# Side-chain replacements in a nanobody against a gamma-butyrobetaine hydroxylase-like domain

The starting design was a 112-residue nanobody set against a gamma-butyrobetaine hydroxylase-like N-terminal domain-containing protein from Pseudomonadota, possibly just one domain of it. Every structure and binding outcome here was predicted by computation, and none came from an assay.

Target sequence: MISPTEIVLDHPARTLTLSWPDGHTQRIGYAQLRVDCPCAECRKIRLDGGRVDARPDLTLDSLEAAGYGIRAVFGDGHARGIYPWPYLADMTARP

Starting nanobody: EVQLVESGGGLVQAGGSLRLSCVASGILTDDTALAWYRQPPGNERDWVATIYRSWIKYADSVKGRFTVSRDNAKNTLYLQMNSLEPEDTATYYCWDIFDDIWGQGTLVTVSS

Predicted structure:
Amino acid sequence: MISPTEIVLDHPARTLTLSWPDGHTQRIGYAQLRVDCPCAECRKIRLDGGRVDARPDLTLDSLEAAGYGIRAVFGDGHARGIYPWPYLADMTARP
Amino acid sequence: EVQLVESGGGLVQAGGSLRLSCVASGILTDDTALAWYRQPPGNERDWVATIYRSWIKYADSVKGRFTVSRDNAKNTLYLQMNSLEPEDTATYYCWDIFDDIWGQGTLVTVSS
């Protein structure tokens, strides 16, 4: 119910596309995924008033899907990115 | 400094029920992403359930039998296990997903 029916990586475009059971699709750039990483380190940066930086050409070295969500390893070496499905579902484009 | 301590495991006959608790040393909020995992003897940890805000998801193998809940005032995550089967025998762990912190586990043995 709260997990996607399909996950598509487009490495040239640097995007992740999630297809949800209600039929809507969600497209997330690798850089945006990195910026919004919910790990303790990244949350602390944001709480301290900082910004998590991501290069526009940031690669996604691996993505492992499991029952809880995904674990992502980025080309900058950041491997603490654990994204529960509801966390991903709540990610939206910024105004 | 966040620690998680599971309890409530024990020996139970098939068809029985147990309620597991996971007490956090830190503050739990709705923005804390929590999960239950279990590790059958000699095997890898298997995902059981995840709770984040109002979102709850269960593994197919436990759906309809297990219920996850949390009481933020008590900093406690619960797993209510009903209609237990011998294949539910495992050490059960709670996991704080965003902090990547695991508890020490509590053993559940289901006898036939």
């Amino acid at each position: 119910m709260i997990s996607p029916t399909e996950i598509v990586l487009d490495h040239p475009a640097r995007t992740l596309t999630l297809s949800w059971p209600d039929g809507h699709t969600q497209r997330i750039g690798y850089a945006q995924l990195r910026v919004d990483c919910p790990c303790a380190e990244c949350r602390k940066i944001r709480l301290d008033g900082g910004r998590v930086d991501a290069r526009p050409d940031l690669t996604l070295d691996s993505l492992e899907a499991a029952g809880y969500g995904i674990r992502a390893v980025f080309g900058d070496g950041h491997a603490r990115g654990i994204y529960p499905w509801p966390y991903l579902a709540d990610m939206t484009a910024r105004p | 400094e966040v620690q998680l301590v599971e309890s409530g495991g024990g020996l139970v006959q098939a068809g029985g029920s147990l309620r597991l608790s996971c007490v956090a040393s830190g503050i739990l909020t709705d923005d804390t992403a929590l999960a239950w995992y279990r590790q059958p003897p000699g095997n890898e940890r298997d995902w059981v359930a995840t709770i984040y805000r109002s979102w709850i998801k269960y593994a197919d193998s436990v759906k309809g039998r297990f219920t996850v809940s949390r009481d933020n005032a008590k900093n406690t995550l619960y797993l209510q296990m009903n209609s237990l089967e011998p294949e539910d025998t495992a050490t059960y762990y709670c996991w704080d997903i965003f902090d990547d912190i695991w508890g020490q586990g509590t053993l559940v043995t289901v006898s036939s």

With each chain numbered sequentially, the nanobody's CDR2 placed Y52 against target P86 and Y87, and W55 against target I2, P86 and A89. Its R53 formed a salt bridge with target D90, and K57 hydrogen-bonded to target S3.

In CDR3, W95, I97 and D100 gathered around target I82. F98 lay against target P38, P84 and Y87, while D99 paired with target R43. Framework W47 covered target G67 and Y68.

Each step altered the baseline, the best design up to that point, and was compared with it.

## Step 1: R53→Y and D100→Q

The mutant with R53→Y and D100→Q was classified as affinity-reducing in the prediction. It could not be placed reliably on the target. Tyrosine cannot reproduce the salt bridge from R53 to target D90, but the change at D100, beside target I82, may also have mattered.

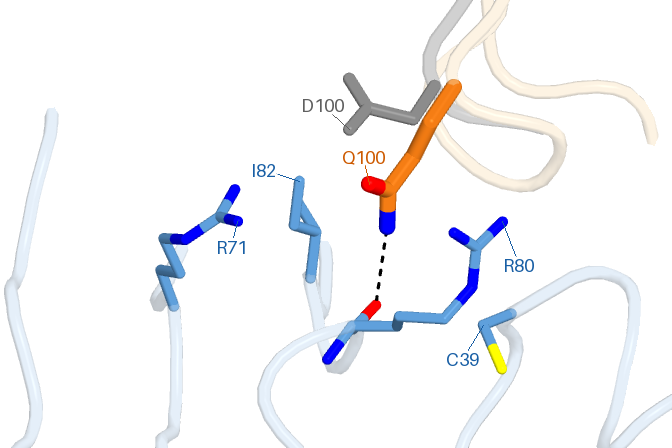
D100→Q near target R71, R80 and I82, with the old side chain gray, the new one orange and target residues blue. In every panel, a dashed line is a polar contact in that particular model; a bond that most other predictions lack is treated as absent in the text.

## Step 2: W55→Y and I56→L

For the W55→Y, I56→L variant, the interface was predicted to bind no differently. Y55 kept target P86 and traded I2 and A89 for packing and a hydrogen bond with D90, perhaps an even exchange. L56 made no lasting contact, and binder K57 reached target M1. The baseline stayed.

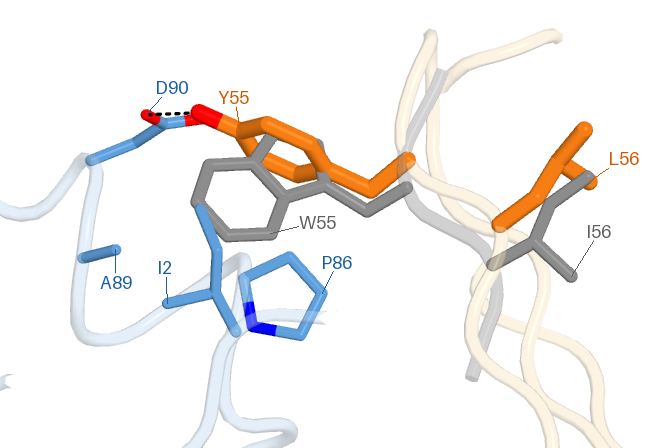
W55→Y and I56→L with target I2, P86, A89 and D90.

## Step 3: A33→V

In the presence of A33→V, predicted binding appeared diminished. This CDR1 alanine had only grazed target P84, and the variant had no dependable pose. There may have been too little room for a branched side chain.

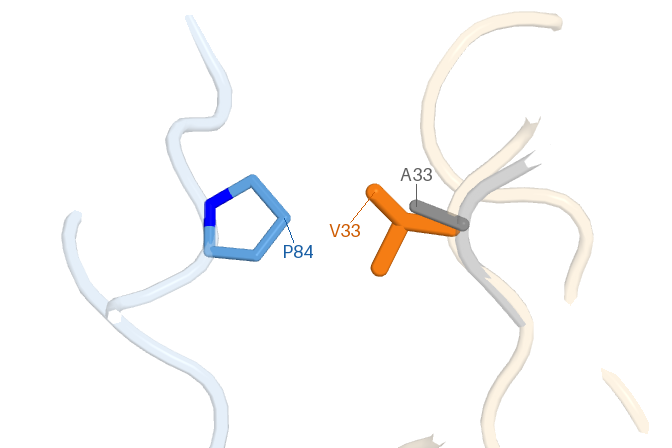
A33→V beside target P84, overlaid on the baseline pose.

## Step 4: R53→S and W95→L

Once R53→S and W95→L were in the sequence, computed affinity was lower, and the binding position became uncertain. Serine removed the charge facing target D90, while leucine offered less surface than the tryptophan that had spanned target Y68 and I82. Either loss could have been responsible.

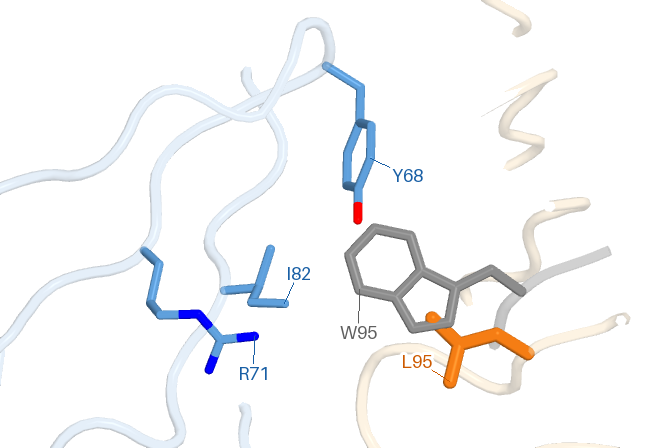
W95→L with target Y68, R71 and I82.

## Step 5: A33→G and F98→W

Carrying A33→G and F98→W, the binder was predicted to attach far less firmly, with no reliable pose. F98 had fitted among target P38, P84 and Y87, its backbone hydrogen-bonded to that of target A40. A larger ring may have crowded this site, or glycine may have loosened CDR1.

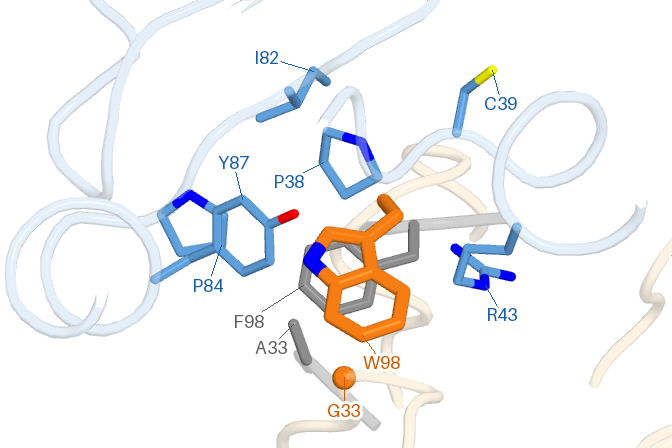
F98→W and A33→G with target P38, R43, P84 and Y87.

## Step 6: Y52→F

With Y52→F, the modelled complex was about as stable as before. Phenylalanine still lay against target P86 and Y87, suggesting that the ring mattered more than the hydroxyl. Binder W47 lost contact with target Y68, and F98 with target Y87. The baseline kept its tyrosine.

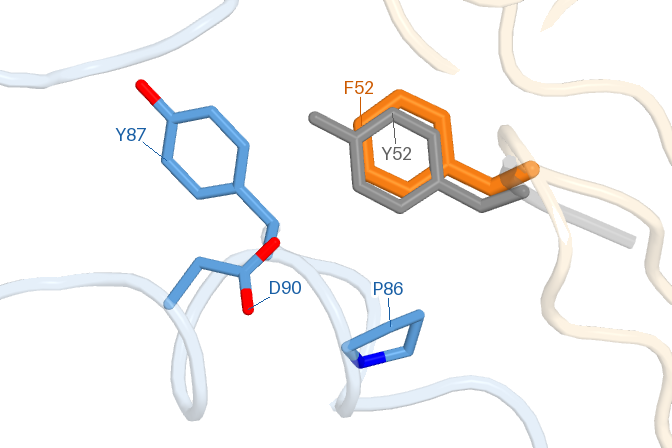
Y52→F with target P86, Y87 and D90.

## Step 7: T50→N and D100→E

The T50→N, D100→E mutant was computed to be strongly affinity-reducing. CDR2's T50 had brushed target Y68, and D100 had rested on target I82. Both replacements extended a polar group near a largely nonpolar side chain, but without a trustworthy pose the cause remained open.

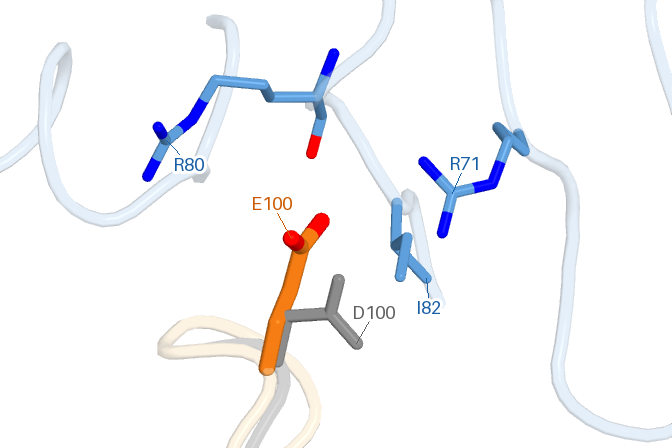
D100→E with target R71, R80 and I82.

## Step 8: Y52→N

For the Y52→N variant, the interface was predicted to bind far worse, and no clear pose emerged. A small polar amide probably could not replace the broad face that tyrosine had presented to target P86 and Y87.

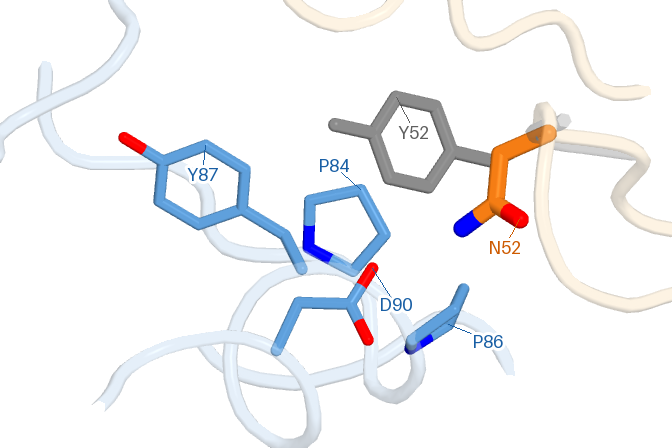
Y52→N overlaid on the baseline pose, with target P84, P86, Y87 and D90.

## Step 9: A33→G and Y52→R

With A33→G and Y52→R present, modelled binding appeared greatly diminished and the placement was unresolved. Arginine put a flexible, charged chain where a ring had met target P86 and Y87. That was a plausible cause, although trimming A33 beside target P84 could have contributed.

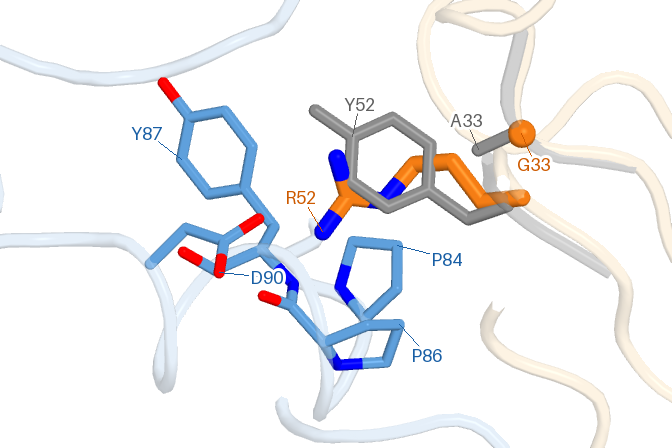
Y52→R and A33→G overlaid on the baseline pose, with target P84, P86 and Y87.

## Step 10: Y52→F and F98→L

Once Y52→F and F98→L were introduced, expected affinity was lower, with no reliable pose. Since Y52→F alone had been neutral, suspicion fell on leucine, which lacked the flat ring that had met target P38, P84 and Y87.

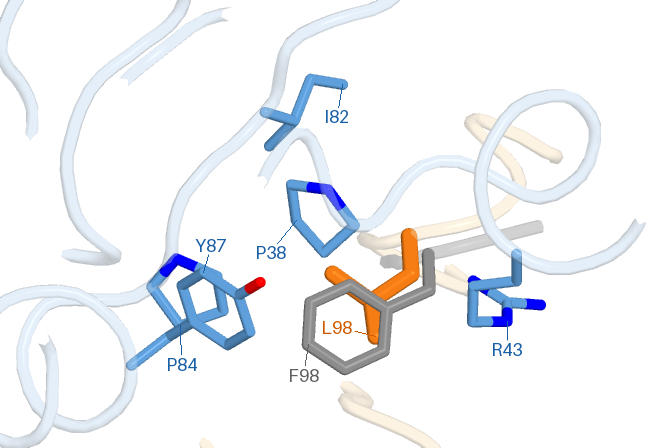
F98→L with target P38, P84 and Y87.

## Step 11: I56→S and D99→E

Carrying I56→S and D99→E, the binder was predicted to attach far more firmly, and this became the baseline. I56 had only skimmed target I2, and serine made no persistent contact. In place of D99's salt bridge to target R43, the longer E99 lay against target A40 and made a backbone hydrogen bond to target R80.

Elsewhere, binder T50 and W55 settled against target Y68, and W55 hydrogen-bonded to the backbone of target I2. Contacts lapsed from binder W55, W95 and I97 to target A89, Y68 and P84, respectively. The gain may have reflected this wider resettling, and neither replacement could be credited alone.

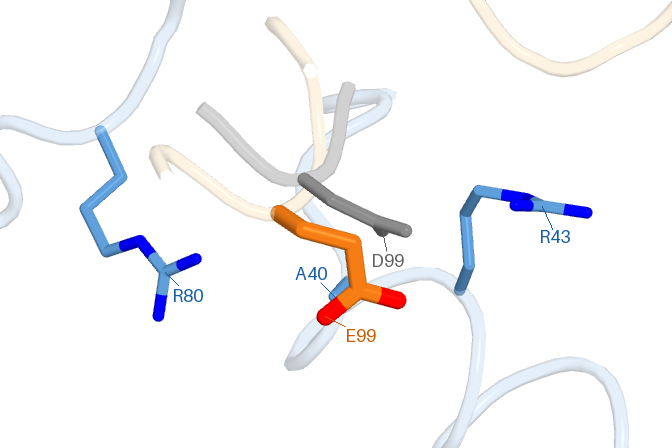
D99→E with target A40, R43 and R80.

## Step 12: Y52→W

When the binder acquired Y52→W, the computed complex was less stable. In the new baseline, tyrosine touched target P84, P86 and Y87, and tryptophan kept only the last two. Although binder W95 regained target Y68, the larger ring apparently fitted less well.

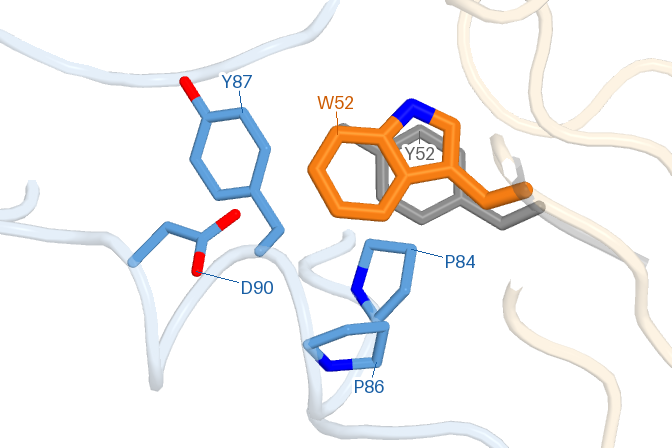
Y52→W with target P84, P86 and Y87.

## Step 13: W55→Q

The W55→Q mutant was predicted to be affinity-enhancing and became the baseline. Tryptophan had contacted target I2, Y68, W85 and P86, whereas glutamine touched only M1 and P86 and lost the hydrogen bond to I2.

Its neighbors adjusted, however. Binder S56 formed a backbone-to-backbone hydrogen bond with target M1, and K57 gave up its hydrogen bond to target S3 while reaching W85. The slimmer side chain may have let CDR2 sit better against the target's N-terminus.

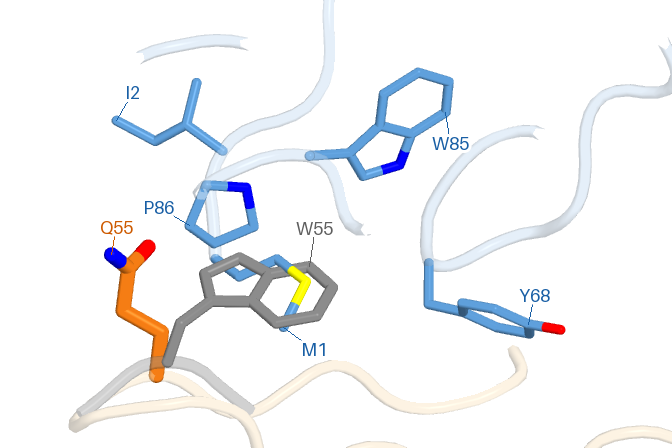
W55→Q with target M1, I2, Y68, W85 and P86.

## Step 14: S56→D and F98→L

For the S56→D, F98→L variant, the modelled interface bound far worse. D56 kept the backbone bond to target M1. L98 retained target P38, P84 and the backbone bond to A40, but lost the contact F98 now had with R43.

On the framework, Y37 lost a hydrogen bond to target Y68, and W47 lost its packing there. New contacts, including a salt bridge from binder D100 to target R71, evidently did not compensate. These shifts did not clearly explain so large a drop.

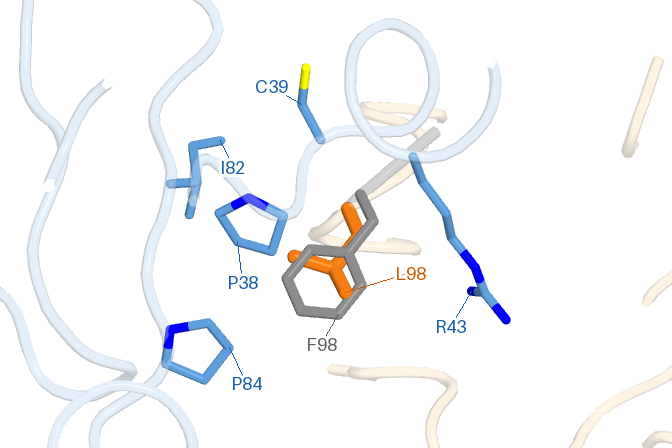
F98→L with target P38, R43 and P84.

## Step 15: Y52→K and F98→N

In the presence of Y52→K and F98→N, predicted binding appeared much weaker, and no credible pose remained. The two rings had flanked target P84, and their polar replacements probably covered this proline-rich surface poorly.

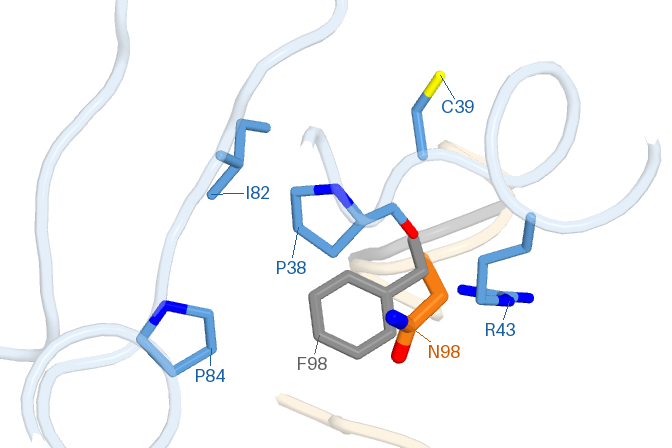
F98→N overlaid on the baseline pose, with target P38, R43 and P84.

## Step 16: Y52→V

Once Y52→V was in place, computed affinity was far lower and the pose uncertain. Valine was presumably too short to span target P84, P86 and Y87, so nonpolar character alone seemed insufficient.

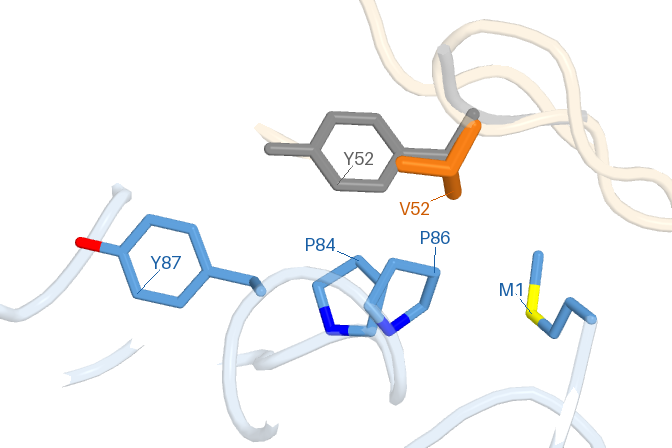
Y52→V overlaid on the baseline pose, with target P84, P86 and Y87.

## Step 17: F98→D

Carrying F98→D, the binder was expected to attach far less firmly, and it could not be positioned reliably. Despite the nearby positive charge of target R43, a carboxylate was probably a poor substitute for a ring against target P38 and P84.

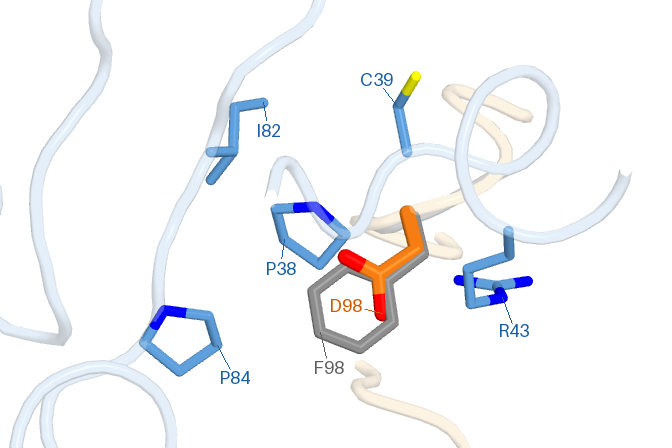
F98→D overlaid on the baseline pose, with target P38, R43 and P84.

## Step 18: Y52→I and Q55→Y

With Y52→I and Q55→Y, the predicted complex was far less stable and had no well-defined pose. Isoleucine removed the ring facing target P84, P86 and Y87, echoing the valine result. Restoring bulk at position 55, near target M1, may have added to the cost.

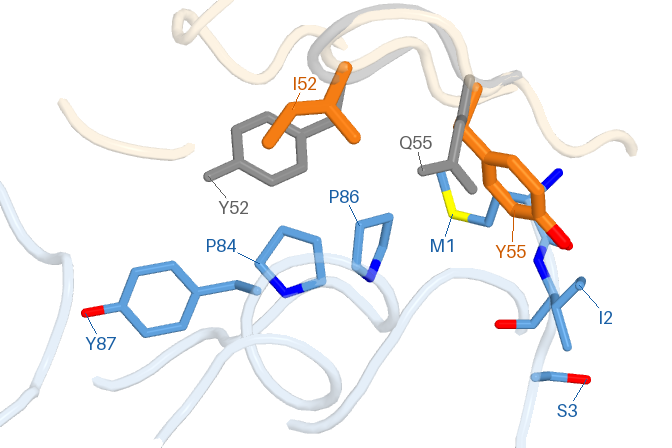
Y52→I and Q55→Y overlaid on the baseline pose, with target M1, P84, P86 and Y87.

## Step 19: T50→A and K57→Y

The T50→A, K57→Y mutant was computed to be affinity-enhancing and became the baseline. A50 preserved the contact with target Y68. Lysine had touched target M1, G67 and W85, and tyrosine added I2, Y68 and P86, plus a hydrogen bond to the I2 backbone.

Binder Q55 took over from S56 in hydrogen-bonding to the backbone of target M1, while F98 lost contact with target R43. The ring's broad reach offered a plausible explanation for the gain, though neither replacement was tried alone.

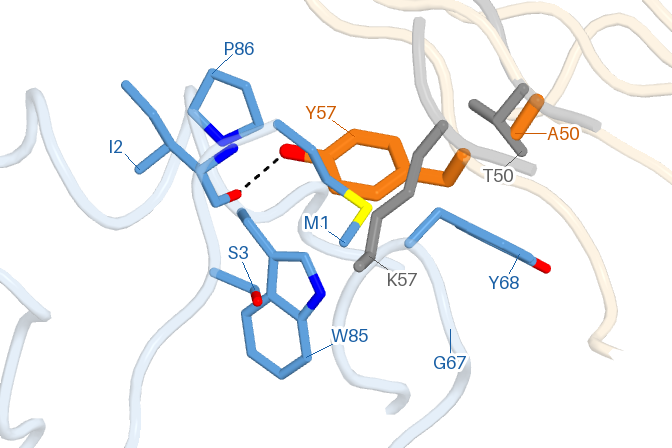
K57→Y and T50→A with target M1, I2, G67, Y68, W85 and P86.

## The resulting design

The best design carried T50→A, W55→Q, I56→S, K57→Y and D99→E. It was predicted to bind far better than the start, through a confidently modelled interface.

Final nanobody: EVQLVESGGGLVQAGGSLRLSCVASGILTDDTALAWYRQPPGNERDWVAAIYRSQSYYADSVKGRFTVSRDNAKNTLYLQMNSLEPEDTATYYCWDIFEDIWGQGTLVTVSS

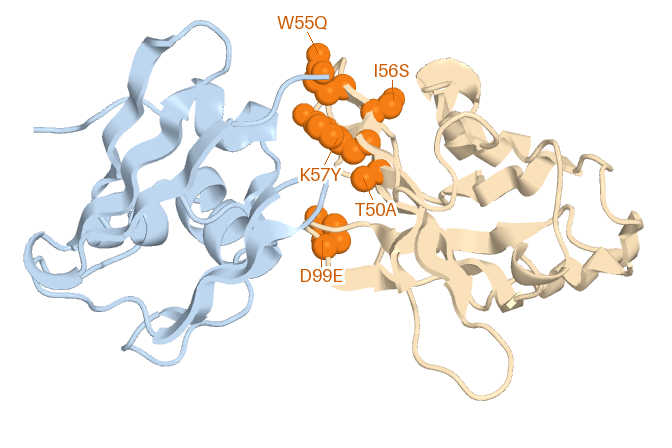
The final complex, with the target pale blue, the binder pale orange and side chains that differ from the start as orange spheres.

## What the predictions favored

The predictions favored six-membered aromatic rings over the target's prolines: tyrosine or phenylalanine at binder position 52, facing P84, P86 and Y87, and phenylalanine at 98, facing P38 and P84. Near the target's N-terminus, they preferred glutamine to tryptophan at 55, alongside S56 and a broadly packed Y57 paired with A50.

Binder Y37, W47, A50 and I97 surrounded target Y68, while W95 and I97 covered target I82. Charged side chains completed the final model, with R53 bridging to target D90 and E99 to target R43, although neither salt bridge was tested in isolation.

The predictions argued against tryptophan, aliphatic or small polar residues at 52, aspartate at 98 and valine at 33. All other variants that gave up F98, or that altered R53, W95 or D100, also fared worse, but those carried paired replacements and gave weaker grounds for caution.